Student: The target is a STAS domain protein from Mycobacteriaceae: MASRRRYEHAVRLTCHWPTASVAVISAHGAIDASNAGRMTDHAVAHVSRCRALVLDLRDLNFFGTEGFSALHRVSVSCARIGTRWAVVPGAAVTRVLRVCGPQCSLPTAHTVEAASATFADLPVRPPH

The starting minibinder is: SIIKDLKKAVKLFKKLGDEKSAKEAEKLIKYLKENPGKLKKGRIKMPKGVNIGSDDLLRAVFKAEDKGLNASPEIKIARKDVKIFMKIESLIN

Modelled complex:
């Protein structure tokens, strides 16, 4: 049994659909190794159900390296299915992206409204 | 090398007053020196009492940045090494 340094942080994930084609997943609290898989699983569960996925991460007060790895996994899932997506990163996520990855490797927007606007013309339901 | 990178991480932790993380990084350095074949096999088992990882280094980088230490050699090296620590963590099982 391996013991890891743990921070007692909760993450709350919610989802809403501004349109029938666009899902917005919002995360509150902190994302670290203990719960990054929850964010990935929640996001991936929506990838085949929408034409576009927005990850609203503005309200996170911490975002760790496993959160960055989780975003990469979401990116791969979106590309495989053909679902478009964007991250709204906020301050905590922006700092991590600066250290861990090139800025242009993840599609970002400053607001959920800006991200949603780029997806406004997408058809309802996946083409399969 | 990983030992060289961990020594820089130790210096950063000490500069920030995080003696616990510094001690854990020193234990990992000792373990790797005593077990050189472990890394070549692509699998690492963390020694008892060592729980540091890429997030601890990332927090140290952010703490140093918040204190205005952006130009220090330790923080410049630590930023590059966060990805190396992430790779090490992927080898732990």
């Amino acid at each position: 049994m391996a013991s890891r340094r743990r921070y007692e942080h909760a993450v709350r994930l919610t989802c809403h659909w501004p349109t029938a084609s666009v899902a917005v997943i919002s995360a509150h609290g902190a994302i670290d190794a203990s719960n990054a898989g929850r964010m990935t699983d929640h996001a991936v569960a929506h990838v085949s159900r929408c034409r576009a996925l927005v990850l609203d991460l503005r309200d996170l007060n911490f975002f760790g390296t496993e959160g960055f790895s989780a975003l990469h996994r979401v990116s791969v899932s979106c590309a495989r299915i053909g679902t478009r997506w964007a991250v709204v990163p906020g301050a905590a996520v922006t700092r991590v992206l600066r250290v861990c990855g090139p800025q242009c490797s993840l599609p970002t927007a400053h607001t959920v409204e800006a991200a949603s606007a780029t997806f406004a013309d997408l058809p309802v339901r996946p083409p399969h | 090398s990983i030992i060289k990178d961990l020594k820089k991480a130790v210096k950063l932790f000490k500069k920030l007053g995080d003696e616990k993380s510094a001690k854990e990084a020193e234990k990992l350095i000792k373990y790797l020196k005593e077990n050189p074949g472990k890394l070549k096999k692509g699998r690492i088992k963390m020694p008892k009492g060592v729980n540091i990882g890429s997030d601890d280094l990332l927090r140290a980088v952010f703490k140093a940045e918040d204190k205005g230490l952006n130009a220090s050699p330790e923080i410049k090296i630590a930023r590059k090494d966060v990805k190396i620590f992430m790779k090490i963590e992927s080898l732990i099982n």

Tutor: Every structure and binding outcome here is computed, not measured.

Student: Binder Val82 rests against target Val99, while Phe85 has no steady partner. Briefly: Val82Leu with Phe85Arg, and predicted binding?

Tutor: It improves, so both carry forward. Leu82 only grazes Val99 and Arg85 has no lasting contact, but the pose shifts. Binder Met86 gains target Phe68 and Val96, and binder Leu58 trades target Val99 for target Phe62. This repacking may explain the gain.

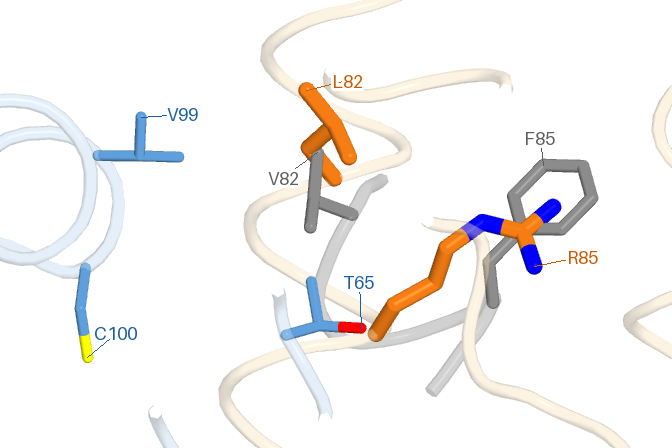
Val82Leu and Phe85Arg near target Thr65, Val99 and Cys100, with old side chains gray, new ones orange and target residues blue. The close-ups each come from a single predicted structure, whose polar contacts are dashed; some don't hold up in repeat predictions, and the text doesn't count them.

Student: The binder's own Phe62 lies against target Arg95, Val96 and Val99, and Leu82 brushes Val99. Is Phe62Leu with Leu82Ile predicted to be better, worse or the same as the best design so far?

Tutor: Much worse, with no reliable placement on the target. Leucine may cover that greasy patch less fully, though Ile82 could contribute.

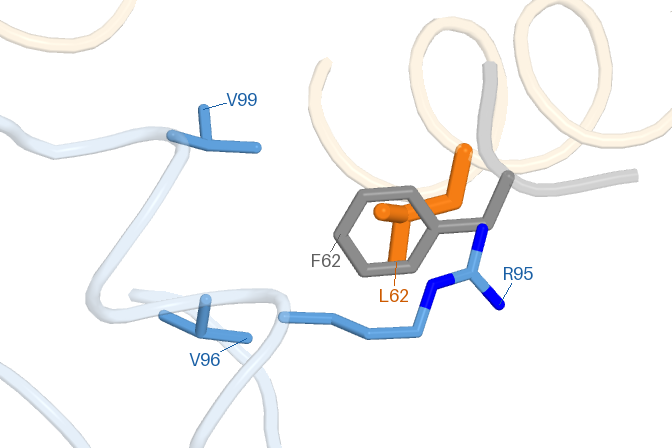
Phe62Leu beside target Arg95, Val96 and Val99.

Student: Does Phe62Leu compromise predicted binding when paired with Leu16Lys, at a first-helix position without steady target contact?

Tutor: Yes, severely, and the docking is uncertain. Suspicion falls on the shared loss of the ring, although Lys16 might disturb the fold.

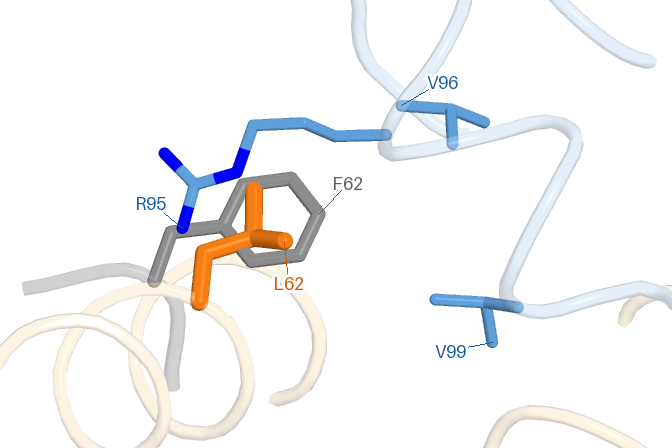
Phe62Leu with target Arg95, Val96 and Val99.

Student: Binder Asp66 forms a salt bridge with target Arg95. Tell me whether Asp66Glu affects modelled binding.

Tutor: It seems to: binding weakens sharply and no trustworthy complex emerges. The charge is preserved, so the extra methylene probably misplaces the carboxylate.

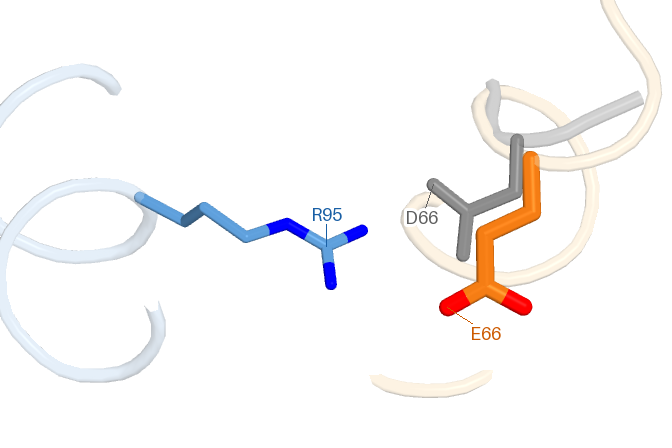
Asp66Glu beside target Arg95.

Student: Binder Glu65 also pairs with target Arg95. Briefly: Glu65Arg and predicted binding?

Tutor: It is badly impaired, leaving the pose unresolved. Reversing the charge likely replaces attraction with repulsion.

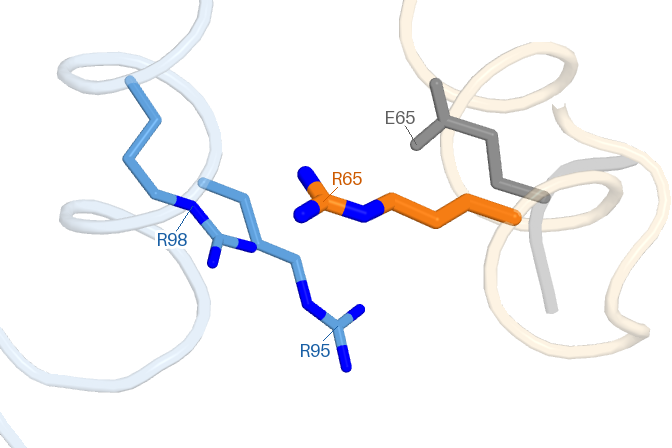
Glu65Arg near target Arg95 and Arg98.

Student: Ser54, in a binder loop, lightly touches target Thr65. Is Ser54Glu expected to bind better, worse or the same?

Tutor: Worse, and its placement is doubtful. A longer, charged side chain may fit poorly here.

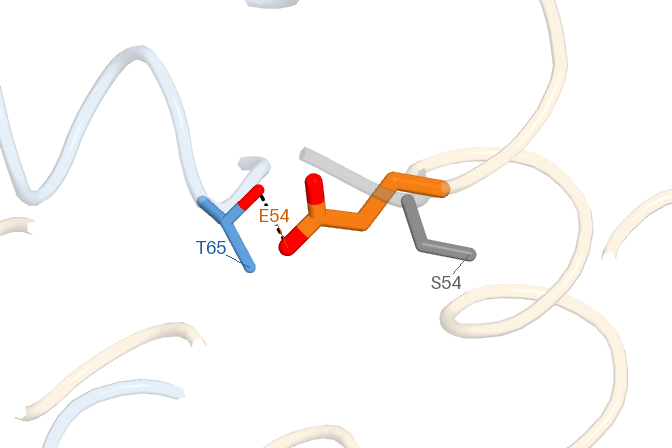
Ser54Glu beside target Thr65.

Student: Binder Glu89 hydrogen-bonds to target Ser69 and sits near target Glu66. Does Glu89Asp, together with Phe62Leu on the valine patch, compromise predicted binding?

Tutor: Yes, heavily, with no dependable arrangement. Aspartate keeps the negative charge with less reach, but the missing ring could suffice to explain this.

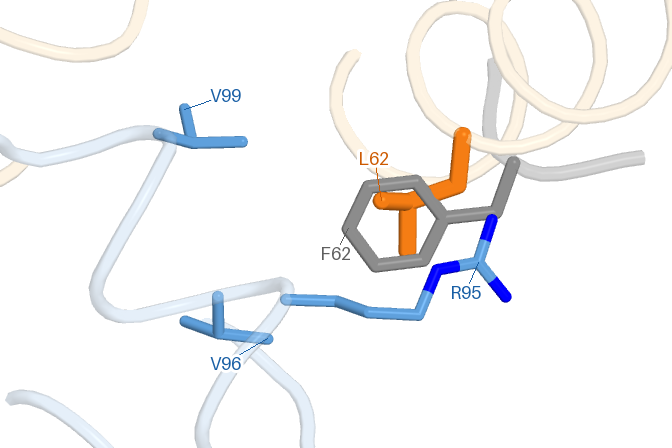
Phe62Leu near target Arg95, Val96 and Val99.

Student: Tell me whether Phe62Met alone, replacing the binder ring against target Arg95, Val96 and Val99, affects predicted binding.

Tutor: It appears to: binding drops steeply and the pose becomes uncertain. This mutant isolates the position, suggesting that a flexible hydrophobic chain cannot replace a broad, flat ring.

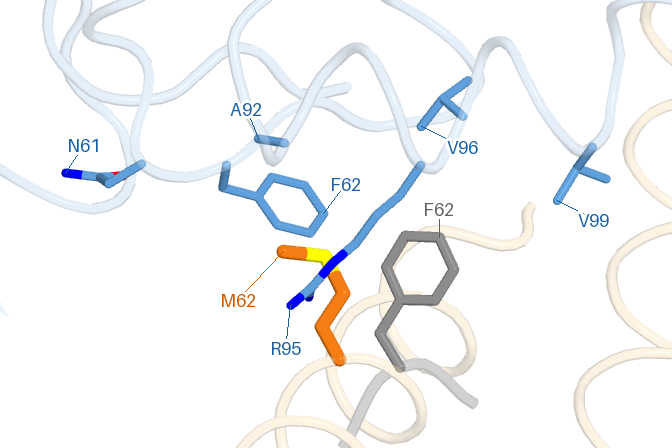
Phe62Met amid target Asn61, Phe62, Ala92, Arg95, Val96 and Val99.

Student: Binder Asp55 hydrogen-bonds to the target backbone at Ala33 and Thr65, and Asp66 pairs with target Arg95. Briefly: Asp55Ser with Asp66Lys, and modelled binding?

Tutor: It is greatly impaired, without a credible docking. Serine may not reach those backbone groups and lysine should repel Arg95, but their effects can't be separated.

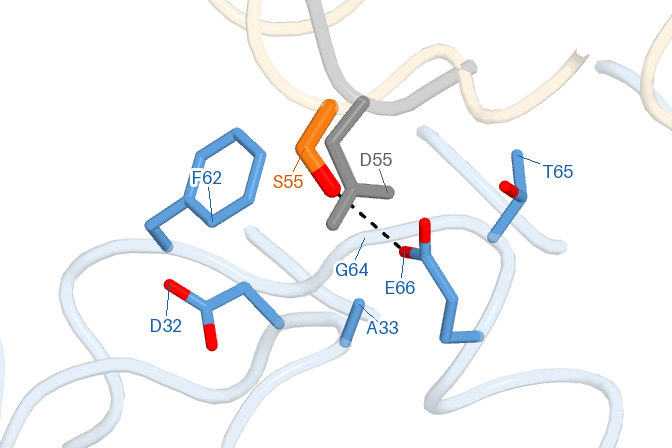
Asp55Ser among target Asp32, Ala33, Phe62, Gly64, Thr65 and Glu66.

Student: Binder Phe62 and Glu65 both meet target Arg95. Is Phe62Leu with Glu65Ile predicted to be better, worse or the same?

Tutor: Far worse, with no clear binding mode. Losing both the ring and a salt bridge plausibly loosens the hold around Arg95.

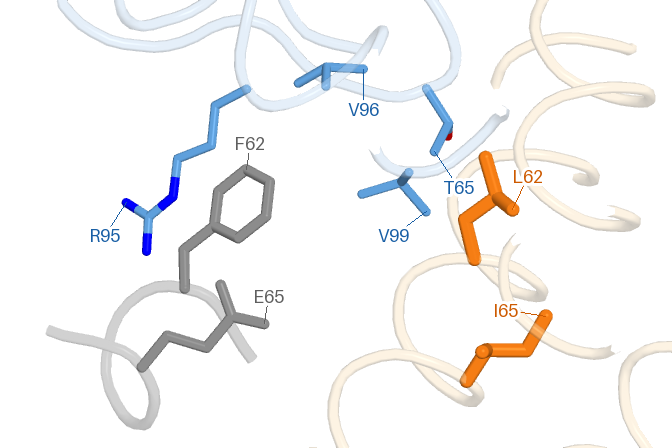
Phe62Leu and Glu65Ile overlaid on the earlier pose, with target Thr65, Arg95, Val96 and Val99.

Student: Does Asp66Trp, at the binder's other bridge to target Arg95, compromise predicted binding?

Tutor: Yes, drastically, and the complex is ill defined. Tryptophan is bulky and uncharged. Alongside the glutamate and lysine mutants, this suggests the site needs a short acid.

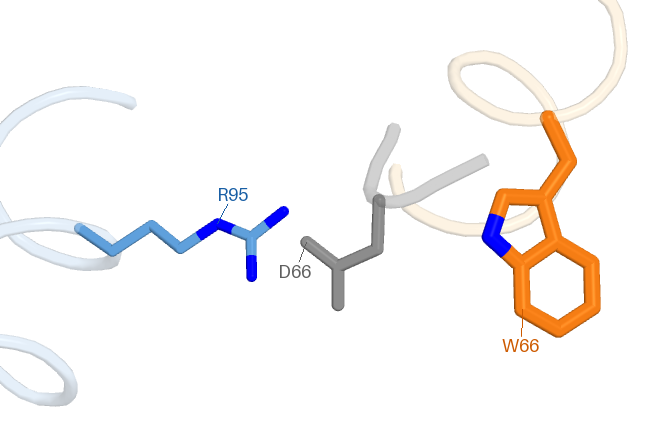
Asp66Trp overlaid on the earlier pose beside target Arg95.

Student: Binder Arg59 leans on target Phe62, and Leu82 skims target Val99. Tell me whether Arg59His with Leu82Arg affects modelled binding.

Tutor: It seems to: binding weakens greatly, with no settled orientation. Histidine may fall short of the target's ring, or Arg82 may bring unwelcome charge to a hydrophobic spot.

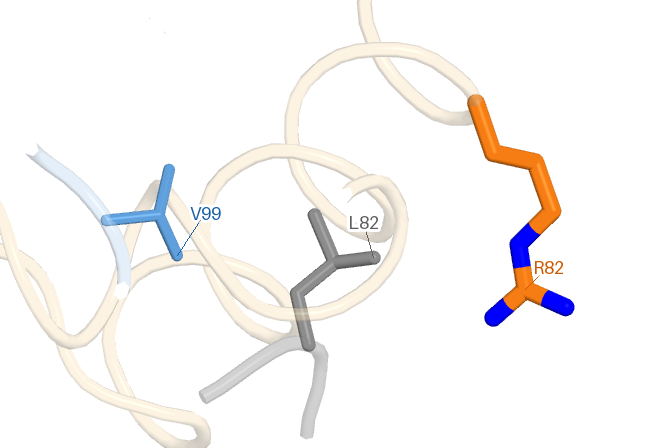
Leu82Arg overlaid on the earlier pose near target Val99.

Student: Briefly: Ser54Pro, at the binder's light contact with target Thr65, and predicted binding?

Tutor: It is strongly impaired, and the placement is unreliable. Proline constrains the backbone and lacks a hydroxyl. Since glutamate also loses, this loop may need a small, adaptable residue.

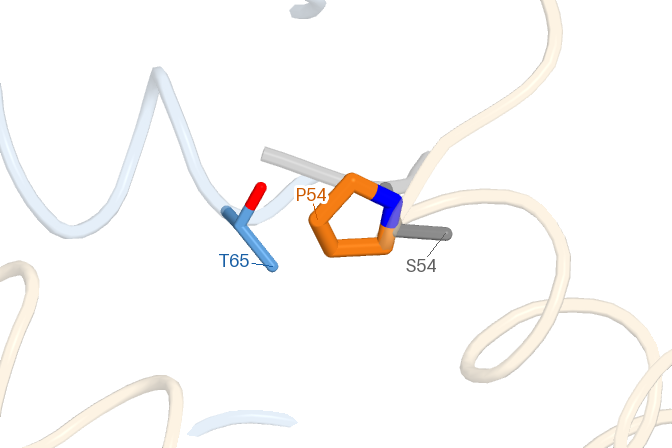
Ser54Pro beside target Thr65.

Student: Binder Arg79 grazes target Arg98 and Val99, while Glu89 bonds to target Ser69. Is Arg79Ala with Glu89Asp expected to be better, worse or the same?

Tutor: Much worse, with no convincing pose. Both side chains shorten and may lose their partners, but either could be responsible.

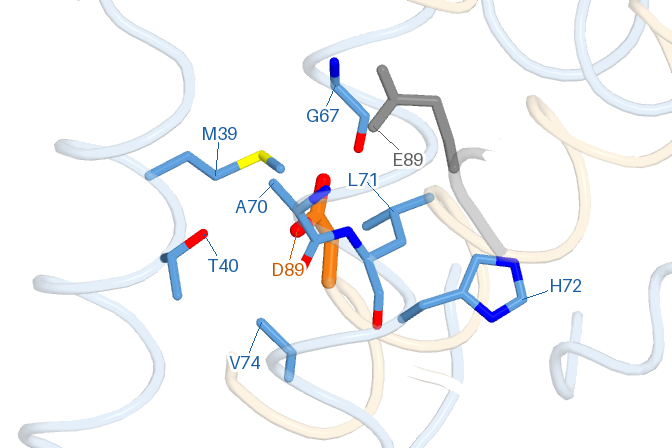
Glu89Asp overlaid on the earlier pose, with target Met39, Thr40, Gly67, Ala70, Leu71, His72 and Val74.

Student: Asn93, the binder's last residue, hydrogen-bonds to target Ser69 and Arg73. Does Asn93His compromise predicted binding?

Tutor: No, it's an improvement, and it is kept. His93 gives up those bonds but lies against Arg73, perhaps because a flat ring suits arginine's flat end. Binder Ser54 and Leu58 settle against target Thr65, and Leu82 against target Val99, though Leu58 leaves target Phe62.

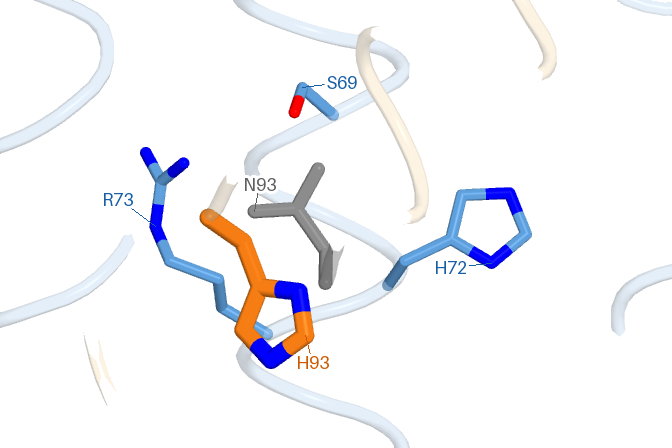
Asn93His near target Ser69, His72 and Arg73.

Student: Binder Glu89 now hydrogen-bonds to target Thr65 and, through its backbone, to target Ser69, while still near target Glu66. Tell me whether Glu89Gly affects predicted binding.

Tutor: It seems to: binding improves, making this the best design so far. Gly89 retains the backbone bond, and binder Leu58 regains target Phe62. Relieving repulsion from Glu66 probably outweighs the lost bond to Thr65.

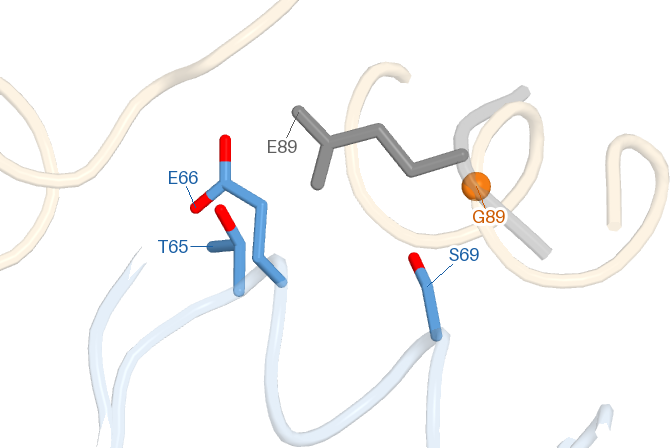
Glu89Gly near target Thr65, Glu66 and Ser69.

Student: Neither Gly42, in a binder loop, nor Ile75, in its last helix, steadily touches the target. Briefly: Gly42Ser with Ile75Thr, and predicted binding?

Tutor: It improves greatly, and both stay. Ser42 just brushes target Val76, while Thr75 has no stable partner. Binder Arg43 now meets Val76, Ser90 reaches target Cys104, and Ser54 bonds to target Thr65 through its backbone instead. The loop may be better positioned, but these contacts hardly explain so large a gain, and neither substitution can be singled out.

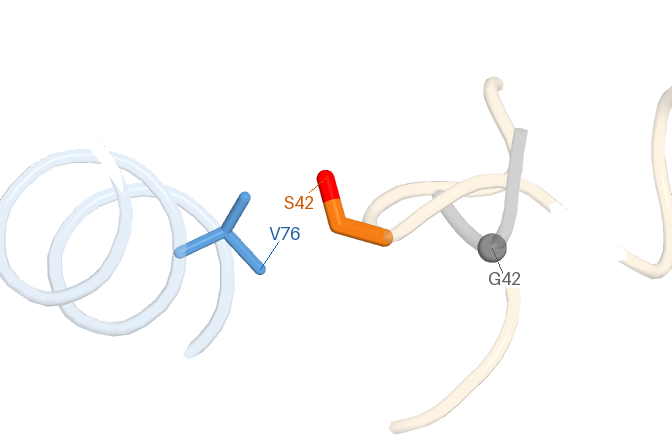
Gly42Ser near target Val76, with the old binder overlaid on the new pose.

Student: Binder Arg79 and Lys83 both press on target Val99, and Lys83 also on target Cys100. Is Arg79Ile with Lys83Met predicted to be better, worse or the same?

Tutor: Far worse, and the pose can't be trusted. Extra hydrophobicity might seem suitable, but the original residues may offer long stems for packing while their charged tips stay in water.

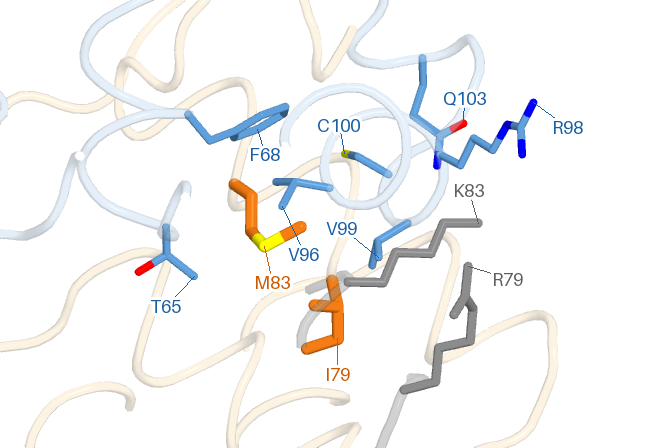
Arg79Ile and Lys83Met overlaid on the earlier pose, with target Thr65, Phe68, Val96, Arg98, Val99, Cys100 and Gln103.

Student: Which design is best overall?

Tutor: The one combining Val82Leu, Phe85Arg, Asn93His, Glu89Gly, Gly42Ser and Ile75Thr. It has a confidently modelled interface and is predicted to bind far better than the start: SIIKDLKKAVKLFKKLGDEKSAKEAEKLIKYLKENPGKLKKSRIKMPKGVNIGSDDLLRAVFKAEDKGLNASPETKIARKDLKIRMKIGSLIH

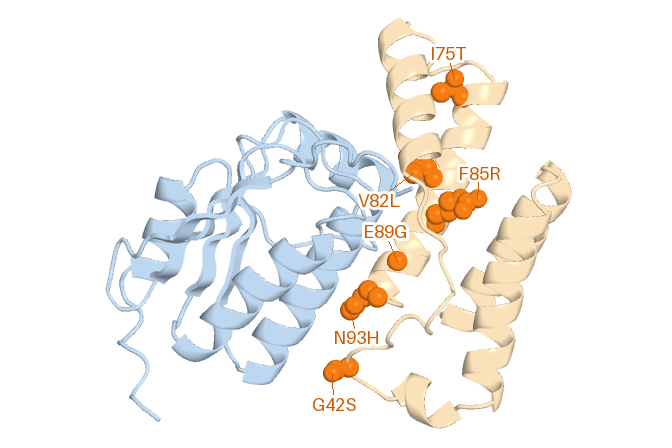
The final complex, target pale blue and binder pale orange, with side chains that differ from the start as orange spheres.

Student: What does this target want from a binder?

Tutor: The predictions favor hydrophobic cover for target Phe68, Val96, Val99 and Cys100, supplied by the binder's aromatic Phe62, by Leu58, Leu82 and Met86, and probably by the stems of Arg79 and Lys83. Target Arg95 wants two acids, binder Glu65 and the short Asp66. Target Thr65 takes hydrogen bonds from binder Asp55 and the small Ser54. Further along, the predictions favor glycine at binder position 89 and histidine at 93, against target Arg73.

They argue against replacing the ring at binder position 62, reversing the charge at 65, enlarging 66, putting glutamate or proline at 54, or keeping an acid at 89 beside target Glu66.